# Substitutions in a minibinder against a plant F-box domain-containing protein

The target is an F-box domain-containing protein from flowering plants (Mesangiospermae), and the sequence may represent a single domain.

Target sequence: MGASLSSQTEGTNRTGMRPGLGDIPEGCLACVFMNLTPPEICNLARLNRAFRGAASSDSIWVKKLPTNYQDLLNLLPPERYQNMSKKDIFALLSRPVPFDDGYKEVWLDRVTGRVCMAISAKGMAITGIDDRRYWNRVSTEESRFDINIITFRC

Starting 65-residue binder: SNYLYALFMYDPDNETLYITLKGTLEKTPEAKKIFEAFRKAAIENGFEFAPEAKKIKIIVEIEEQ

A model of the two together, with the target as the first chain:
């Protein structure tokens, strides 16, 4: 056992917590990244080419996607995603996908990957909801309460 | 103008469904009745969205005009 146990013994300062994370083989980086959030992975991907390669691995991003992510993709035309990596699919689905005639939107939370949905009151079959004296359609301008969350289901 | 929508997020680690009720309502008895029906419908839609949820947390972010 002559391995350099002291992986921190670069004989120098301790500015790095680990000597050269960029020295880790790409496959080992994937194991590390599986325990990080999507923003954390993306931040590390900016540091060098090896990190960027590992951070793009489908094996990582399939774990970040919800089990039912194919149901979400089915709300989109296939040409929008048919050649995308799992990382790009995650990014695509992190933007609201409208369905149910625009009354509903679904997306992935960018930090947790949890499925989120927004439903306008018009999509809920509420007595009196069709009374235009009380309700405005916000499908173009006002539905931008930060995020236009009106969605559509297939 | 009145409008309402609900945001749903399911946290499987806590088995909790989060429902946020958002919108703008006039301060009239008619709008209040509609809001109560909306809240009930949002809970029902929430359980369709996340039928495995064991807890619900409801957050109300309604502006009254």
């Amino acid at each position: 056992m002559g391995a350099s146990l002291s992986s921190q013994t670069e004989g120098t300062n301790r500015t790095g917590m680990r000597p050269g994370l960029g020295d880790i083989p790409e496959g080992c980086l994937a194991c590390v990244f599986m325990n990080l959030t999507p923003p954390e992975i993306c931040n590390l991907a900016r540091l060098n080419r090896a990190f960027r390669g590992a951070a793009s691995s489908d094996s990582i991003w399939v774990k970040k996607l919800p089990t039912n992510y194919q149901d979400l993709l089915n709300l989109l035309p296939p040409e929008r995603y048919q050649n995308m990596s799992k990382k790009d699919i995650f990014a695509l689905l992190s933007r609201p996908v409208p369905f149910d005639d625009g009354y509903k939107e679904v997306w992935l939370d960018r930090v947790t990957g949890r499925v989120c949905m927004a439903i306008s009151a018009k999509g809920m079959a509420i007595t009196g909801i069709d009374d235009r004296r009380y309700w405005n359609r916000v499908s173009t301008e006002e539905s931008r309460f930060d995020i236009n969350i009106i969605t559509f289901r297939c | 103008s009145n409008y309402l929508y609900a945001l749903f997020m399911y946290d499987p680690d806590n088995e909790t469904l989060y429902i946020t009720l958002k919108g703008t309502l006039e301060k009239t008895p008619e709008a209040k009745k509609i809001f109560e029906a909306f809240r009930k419908a949002a809970i029902e839609n929430g359980f369709e969205f996340a039928p495995e949820a064991k807890k619900i947390k409801i957050i109300v972010e309604i502006e009254e005009q």

The site centers on the target strand from Arg114 to Ser120, followed by Ala121 and a loop bearing Met124 and Ile126. Binder strand 1 pairs with it through backbone hydrogen bonds, binder helix 1 lays side chains against the neighboring hydrophobic surface, and binder Asp11 and Asp13 form salt bridges with Arg114. Throughout, residues numbered above 100 belong to the target, and the rest to the binder.

All structures, and the binding outcomes judged from their interfaces, are computed rather than measured. Each candidate is built on and compared with the current lead, initially the starting binder.

## E30D/N45E

After E30D/N45E, the binder likely binds tighter. In helix 1, Glu45 rests against target Ile119 as Asn45 did, while position 30 stays clear of the target. The pose shifts and binder Phe8 loses contact with Met124. A carboxylate near target Lys104 may help, though neither substitution is isolated. This candidate becomes the current lead.

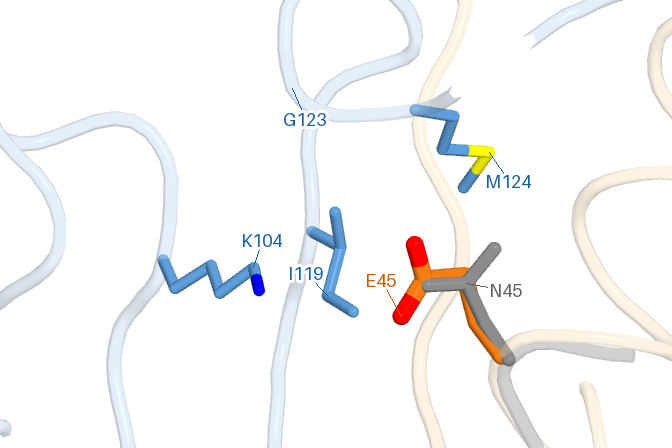
N45E near target Lys104, Ile119, Gly123 and Met124, with the old side chain gray, the new one orange and target residues blue. Each close-up shows one of several predicted models, with close polar atoms joined by dashes; some don't hold up in repeat predictions, and the text doesn't count them.

## D13Y/K55R

Relative to the current lead, D13Y/K55R sharply lowers predicted affinity. The loop residue Asp13 forms a salt bridge with target Arg114, which the uncharged Tyr13 only grazes. Position 55 in strand 4 has no lasting contact before or after. The lost charge pair may contribute, but need not explain so large a drop.

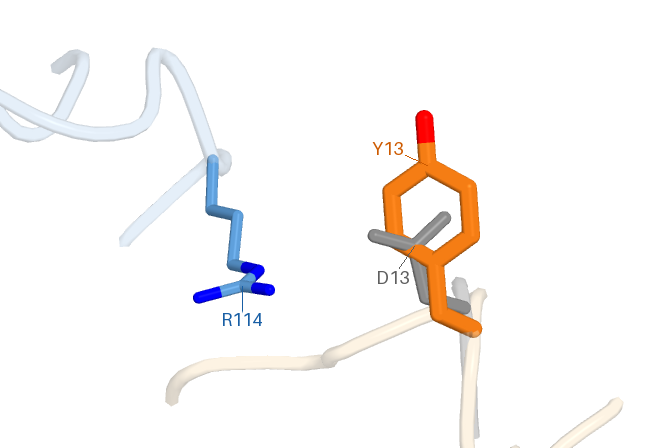
D13Y beside target Arg114, with the old binder overlaid on the new pose.

## M9S/D11S/F38A

With M9S/D11S/F38A, the modelled binder appears to bind far less tightly, and it has no reliable pose. The smaller side chains give up Met9's packing on target Arg114 and Cys116, Asp11's salt bridge to Arg114, and Phe38's cover over Ala121 and Met124. Weakening both ends of the interface plausibly explains the loss.

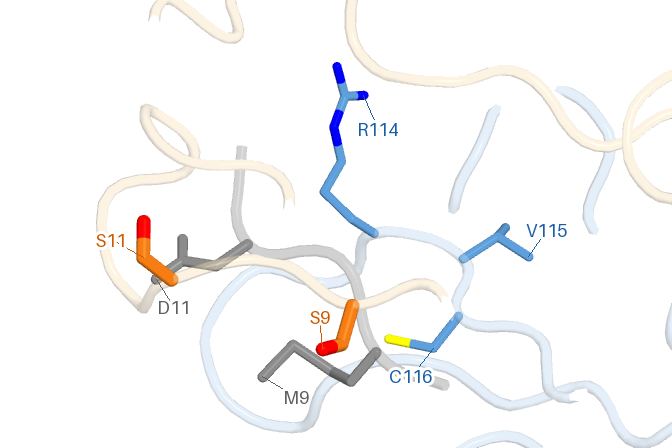
M9S and D11S with target Arg114, Val115 and Cys116.

## F8Y/E45P/K57Q

Carrying F8Y/E45P/K57Q, the binder forms a predicted interaction weaker than that of the current lead. In a shifted pose, Tyr8 keeps the backbone bond to target Met117 and the packing on Met117 and Ile119, while Gln57 newly brushes Asp146. Pro45 loses the Ile119 contact and, lacking a backbone amide hydrogen, may disturb helix 1.

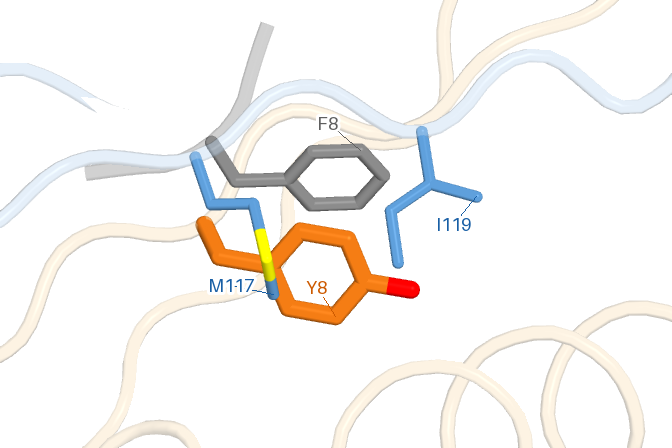
F8Y with target Met117 and Ile119.

## Y10F/F49Y/V60I

For predicted binding, Y10F/F49Y/V60I is strongly detrimental, leaving the binder's placement uncertain. In the current lead, Tyr10 skims target Arg114 and Val115, Val60 makes no stable contact, and Phe49 lies against Val115, Cys116 and Met117. An added hydroxyl may fit poorly on that nonpolar patch, although the other substitutions could contribute.

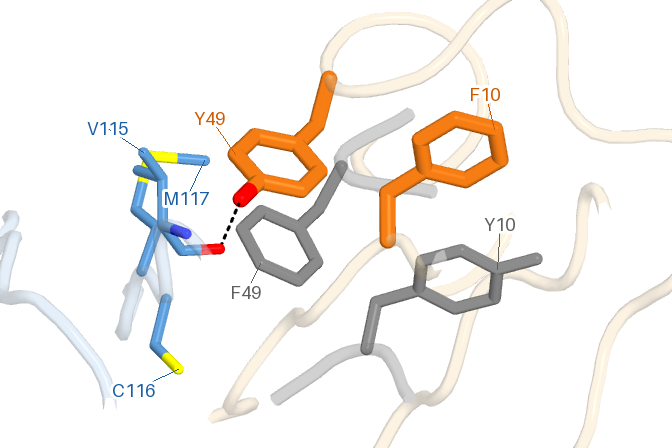
F49Y and Y10F with target Val115, Cys116 and Met117.

## F8V/F38W/F49Y

After F8V/F38W/F49Y, the binder likely binds much more loosely, and no dependable pose emerges. Three phenylalanines that meet the target's hydrophobic surface change together: Val8 has less reach toward Met117 and Ile119, Trp38 needs more room at Ala121 and Met124, and Tyr49 again adds a hydroxyl. Any of these could spoil the fit.

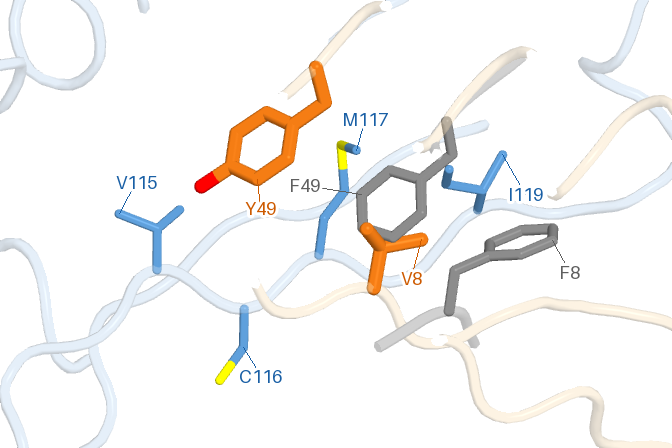
F8V and F49Y with target Val115, Cys116, Met117 and Ile119.

## A6M/F49M/V60H

Against the current lead, A6M/F49M/V60H greatly lowers predicted affinity, with no convincing bound arrangement. Ala6 bonds through its backbone to target Ile119, where a longer side chain may crowd the paired strands. Met49 replaces the flat ring on Val115 to Met117 with a flexible chain, and His60, away from the interface, could affect the fold.

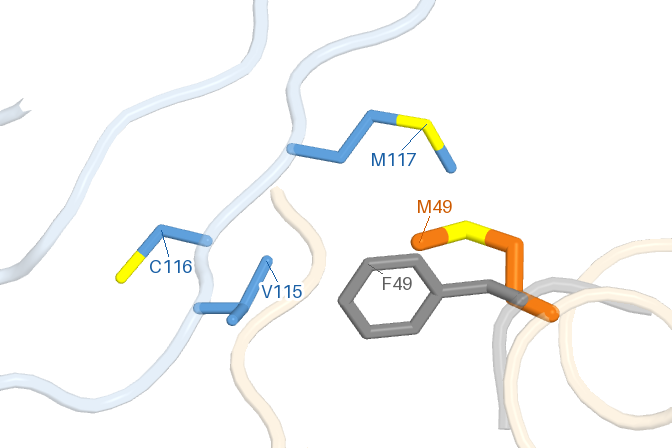
F49M overlaid on the earlier pose, with target Val115, Cys116 and Met117.

## E36Q/R39L/F47K

With E36Q/R39L/F47K, the binder appears in the model to bind less tightly. None of these helix 1 positions holds a target contact before or after, yet the pose moves and binder Ala42 leaves target Met124. The effect is presumably indirect, perhaps through altered packing of the helix.

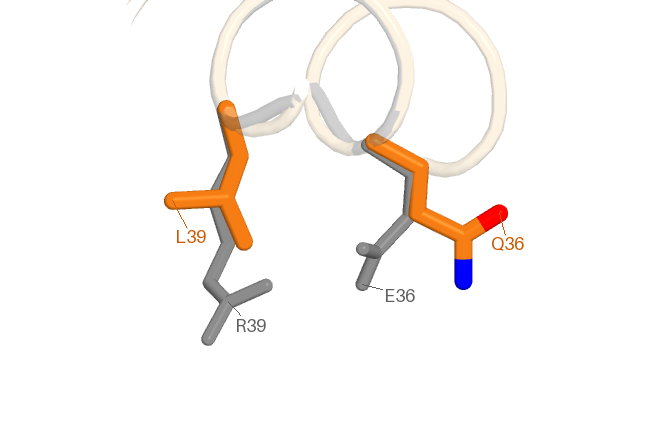
E36Q and R39L, with no target residue close enough to draw.

## F8M/M9E/K32E

Carrying F8M/M9E/K32E, the binder forms a predicted interaction that roughly matches that of the current lead. Met8 preserves the contacts of Phe8, and position 32 remains off the interface. Glu9 keeps Met9's packing and adds a salt bridge to target Arg114, but approaches the like-charged Asp109. As the pose shifts, Glu45 gains Met124 and Asp13 loses its bridge, so gains and losses may cancel.

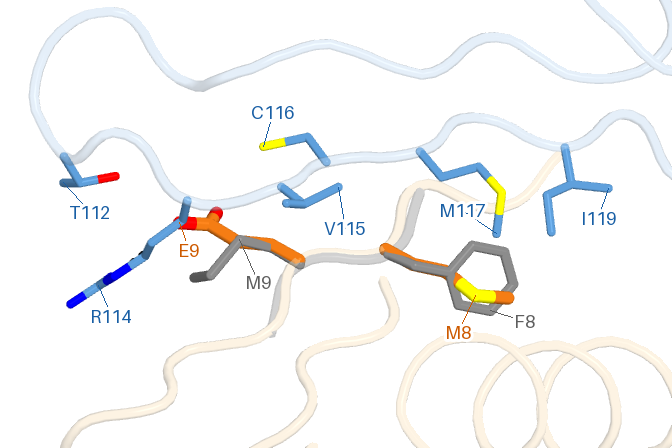
M9E and F8M with target Thr112, Arg114 to Met117, and Ile119.

## F8M/K32E/G46A

As far as predicted binding goes, F8M/K32E/G46A is beneficial. Met8 retains the backbone bond to target Met117 but now packs only against Ile119, and the pose shifts, again breaking Asp13's salt bridge. Positions 32 and 46 do not engage the target. Compared with the previous candidate, keeping Met9 or adding Ala46, which may steady the helix, could make the difference. This candidate becomes the current lead.

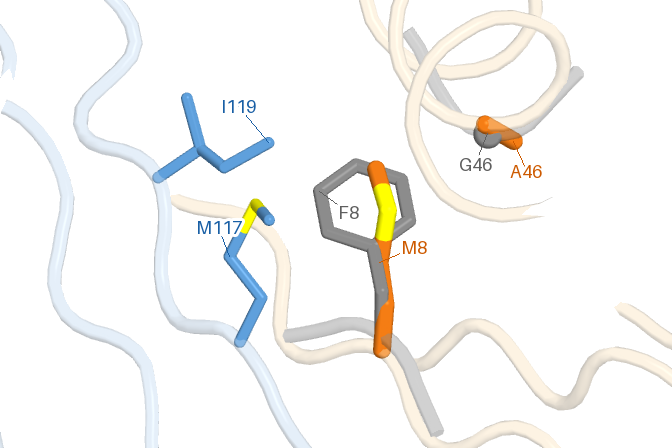
F8M and G46A with target Met117 and Ile119.

## I43V/A53I/K55R

After I43V/A53I/K55R, the binder likely binds as before. All three positions start without target contacts. In the shifted pose Val43 still has none, Ile53 brushes Cys154, and Arg55 nears the like-charged Arg153, while Phe49 slips off Cys116. These mostly peripheral changes seem to matter little, and the current lead stays.

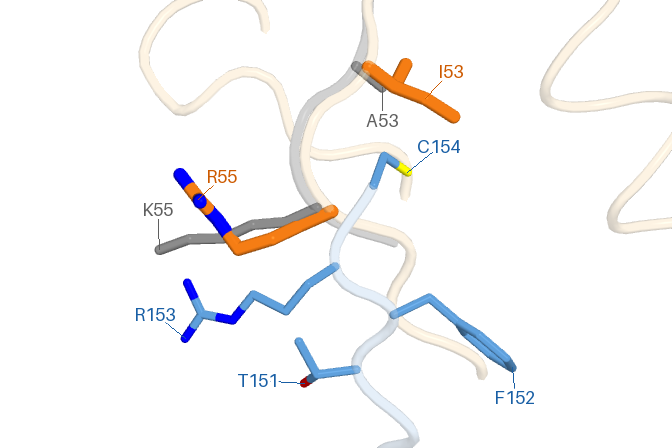
K55R and A53I with target Thr151, Phe152, Arg153 and Cys154.

## K33Y/F38Y/A41I

Compared with the current lead, K33Y/F38Y/A41I lowers predicted affinity severely, and the pose becomes unreliable. In the lead, Lys33 grazes target Ile129, Phe38 covers Ala121 and Met124, and Ala41 sits against Met124 and Ile126. This face of helix 1 may lack room for a hydroxyl at 38 or a branched side chain at 41.

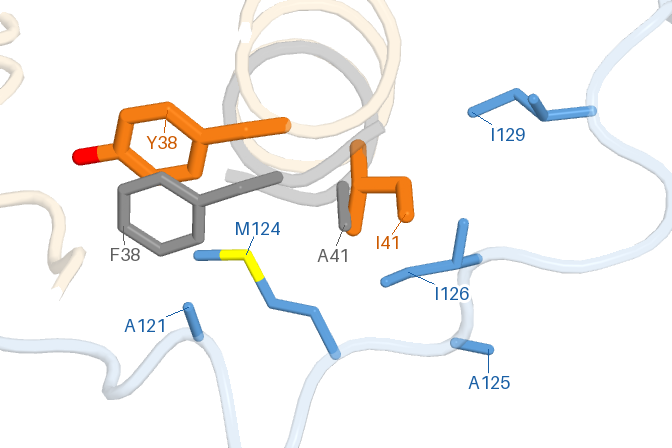
A41I and F38Y with target Ala121, Met124, Ala125, Ile126 and Ile129.

## L17I/K55E/I59V

With L17I/K55E/I59V, the modelled binder appears to bind more tightly. These positions in strands 2 and 4 have no sustained target contact in either design. The pose shifts and binder Ala42 loses Met124, so the contacts do not explain the gain. This candidate becomes the current lead.

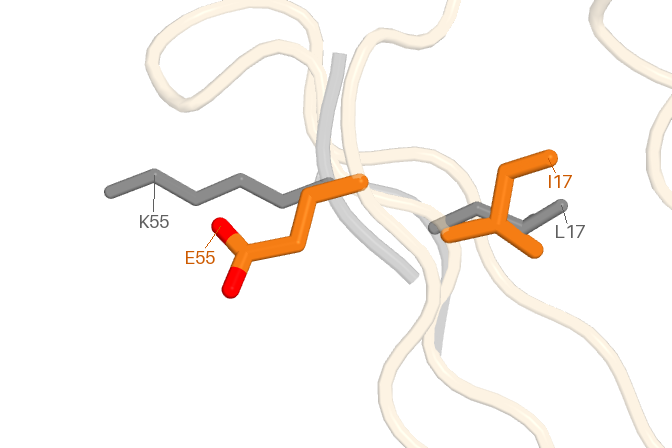
K55E and L17I, with no target residue near enough to draw.

## D13E/V59E

Carrying D13E/V59E, the binder is predicted to interact about as strongly as the current lead. Glu13, like Asp13 in this lead, only skims target Arg114, so the longer acid does not restore the salt bridge. Position 59 stays off the interface, and Ala42 regains Met124 without evident benefit. Neither substitution is kept.

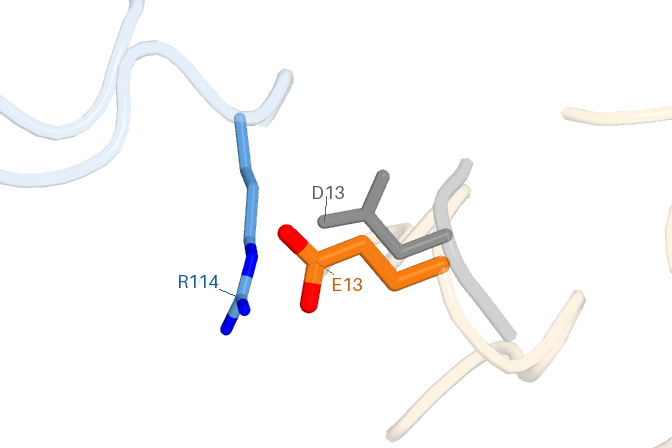
D13E beside target Arg114.

## N2E/M8F

For predicted binding, N2E/M8F is neutral. With a shift in pose, Glu2 loses Asn2's backbone bond to target Asn136 and only brushes Tyr134, while Phe8 adds packing on Met117 to that on Ile119. The two may offset each other, or position 8 may accept either hydrophobic residue. The current lead stays.

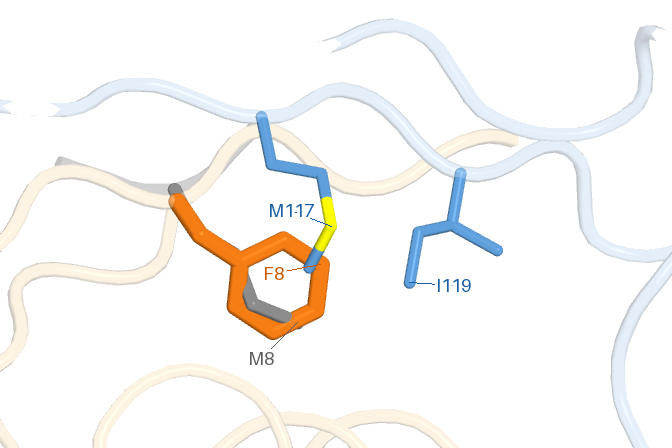
M8F with target Met117 and Ile119.

## A6W/D13W/T24W

After A6W/D13W/T24W, the binder likely binds far more loosely and cannot be placed with confidence. Thr24 has no target contact and Asp13 only a marginal one, whereas Ala6 sits within the strand pairing at target Ile119. As with methionine, extra bulk there is a plausible cause, though neither is tested alone.

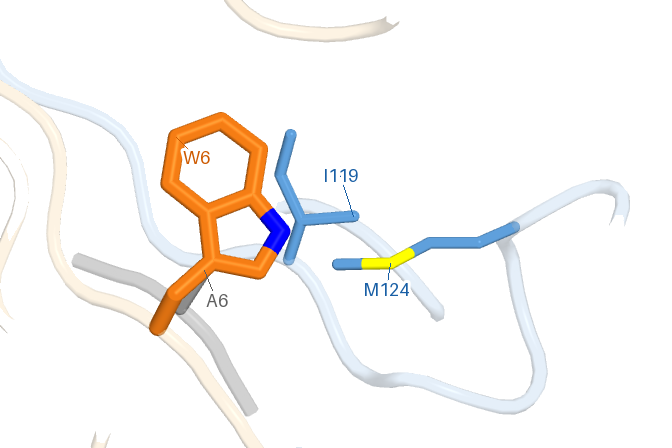
A6W overlaid on the earlier pose, with target Ile119 and Met124.

## Y3D/T24F

Relative to the current lead, Y3D/T24F keeps predicted affinity at baseline. The pose shifts, and Asp3 gives up Tyr3's glancing contacts with target Asn136, Arg144, Phe145 and Asp146, which therefore seem dispensable. Position 24 in strand 3 remains away from the target. Neither substitution is kept.

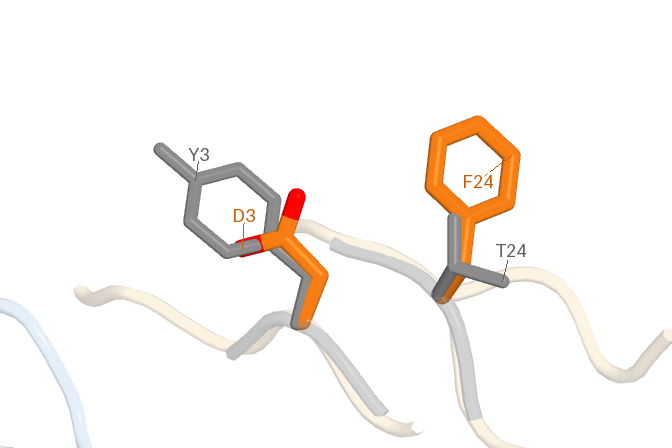
Y3D and T24F, with no target residue within drawing range.

## L7V/F49V/Q65E

With L7V/F49V/Q65E, the binder appears in the model to bind much less tightly. Val7 meets target Trp107 in place of Ala118, Val49 loses all of Phe49's packing, and position 65 stays uninvolved. The shifted pose recovers Ala42's contact with Met124 but loses the lead's Tyr10 backbone bond to Val115 and Glu45 salt bridge to Lys104. Shorter side chains probably anchor the binder less well.

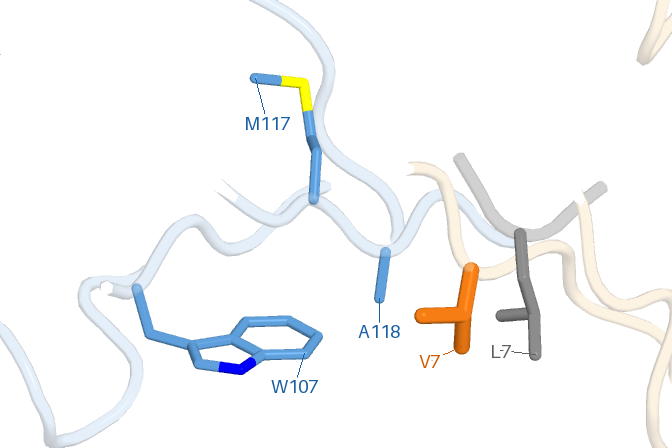
L7V with target Trp107, Met117 and Ala118.

## The final design

The best design carries F8M/L17I/E30D/K32E/N45E/G46A/K55E/I59V. It has a confidently modelled interface and is predicted to bind far better than the starting binder.

Final sequence: SNYLYALMMYDPDNETIYITLKGTLEKTPDAEKIFEAFRKAAIEEAFEFAPEAKEIKIVVEIEEQ

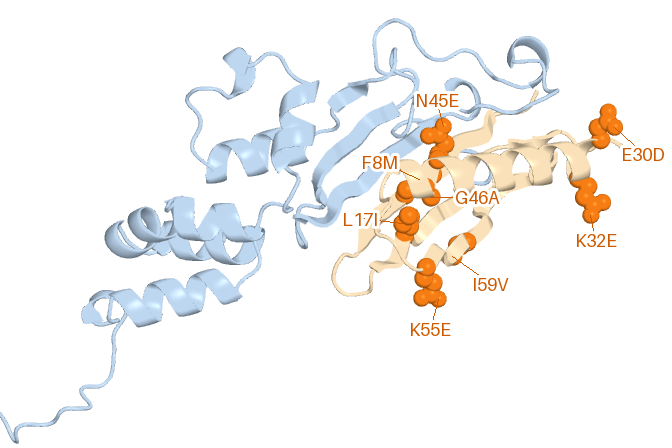
The final complex, with the target pale blue, the binder pale orange and side chains that differ from the start as orange spheres.

## What the target wants from a binder

The predictions favor an extended strand whose backbone at binder positions 4, 6, 8 and 10 pairs with target Ala121, Ile119, Met117 and Val115. Along it, they favor a small Ala6, Leu7 against Ala118, methionine or phenylalanine at 8, Met9 against Arg114 and Cys116, and an acidic Asp11 for Arg114. A second salt bridge from position 13 appears optional.

On helix 1, they favor Phe38 over target Ala121 and Met124, a compact Ala41 at Met124 and Ile126, and Phe49 across Val115 to Met117. Glu45 suits the edge of this patch, packing against Ile119 and Met124 while pairing with Lys104.

The features to avoid are bulk at 6 or 41, proline at 45, and replacement of Phe38 or Phe49, each of which occurs only in candidates predicted to bind worse. Because substitutions always come in groups, these single-position preferences remain inferences.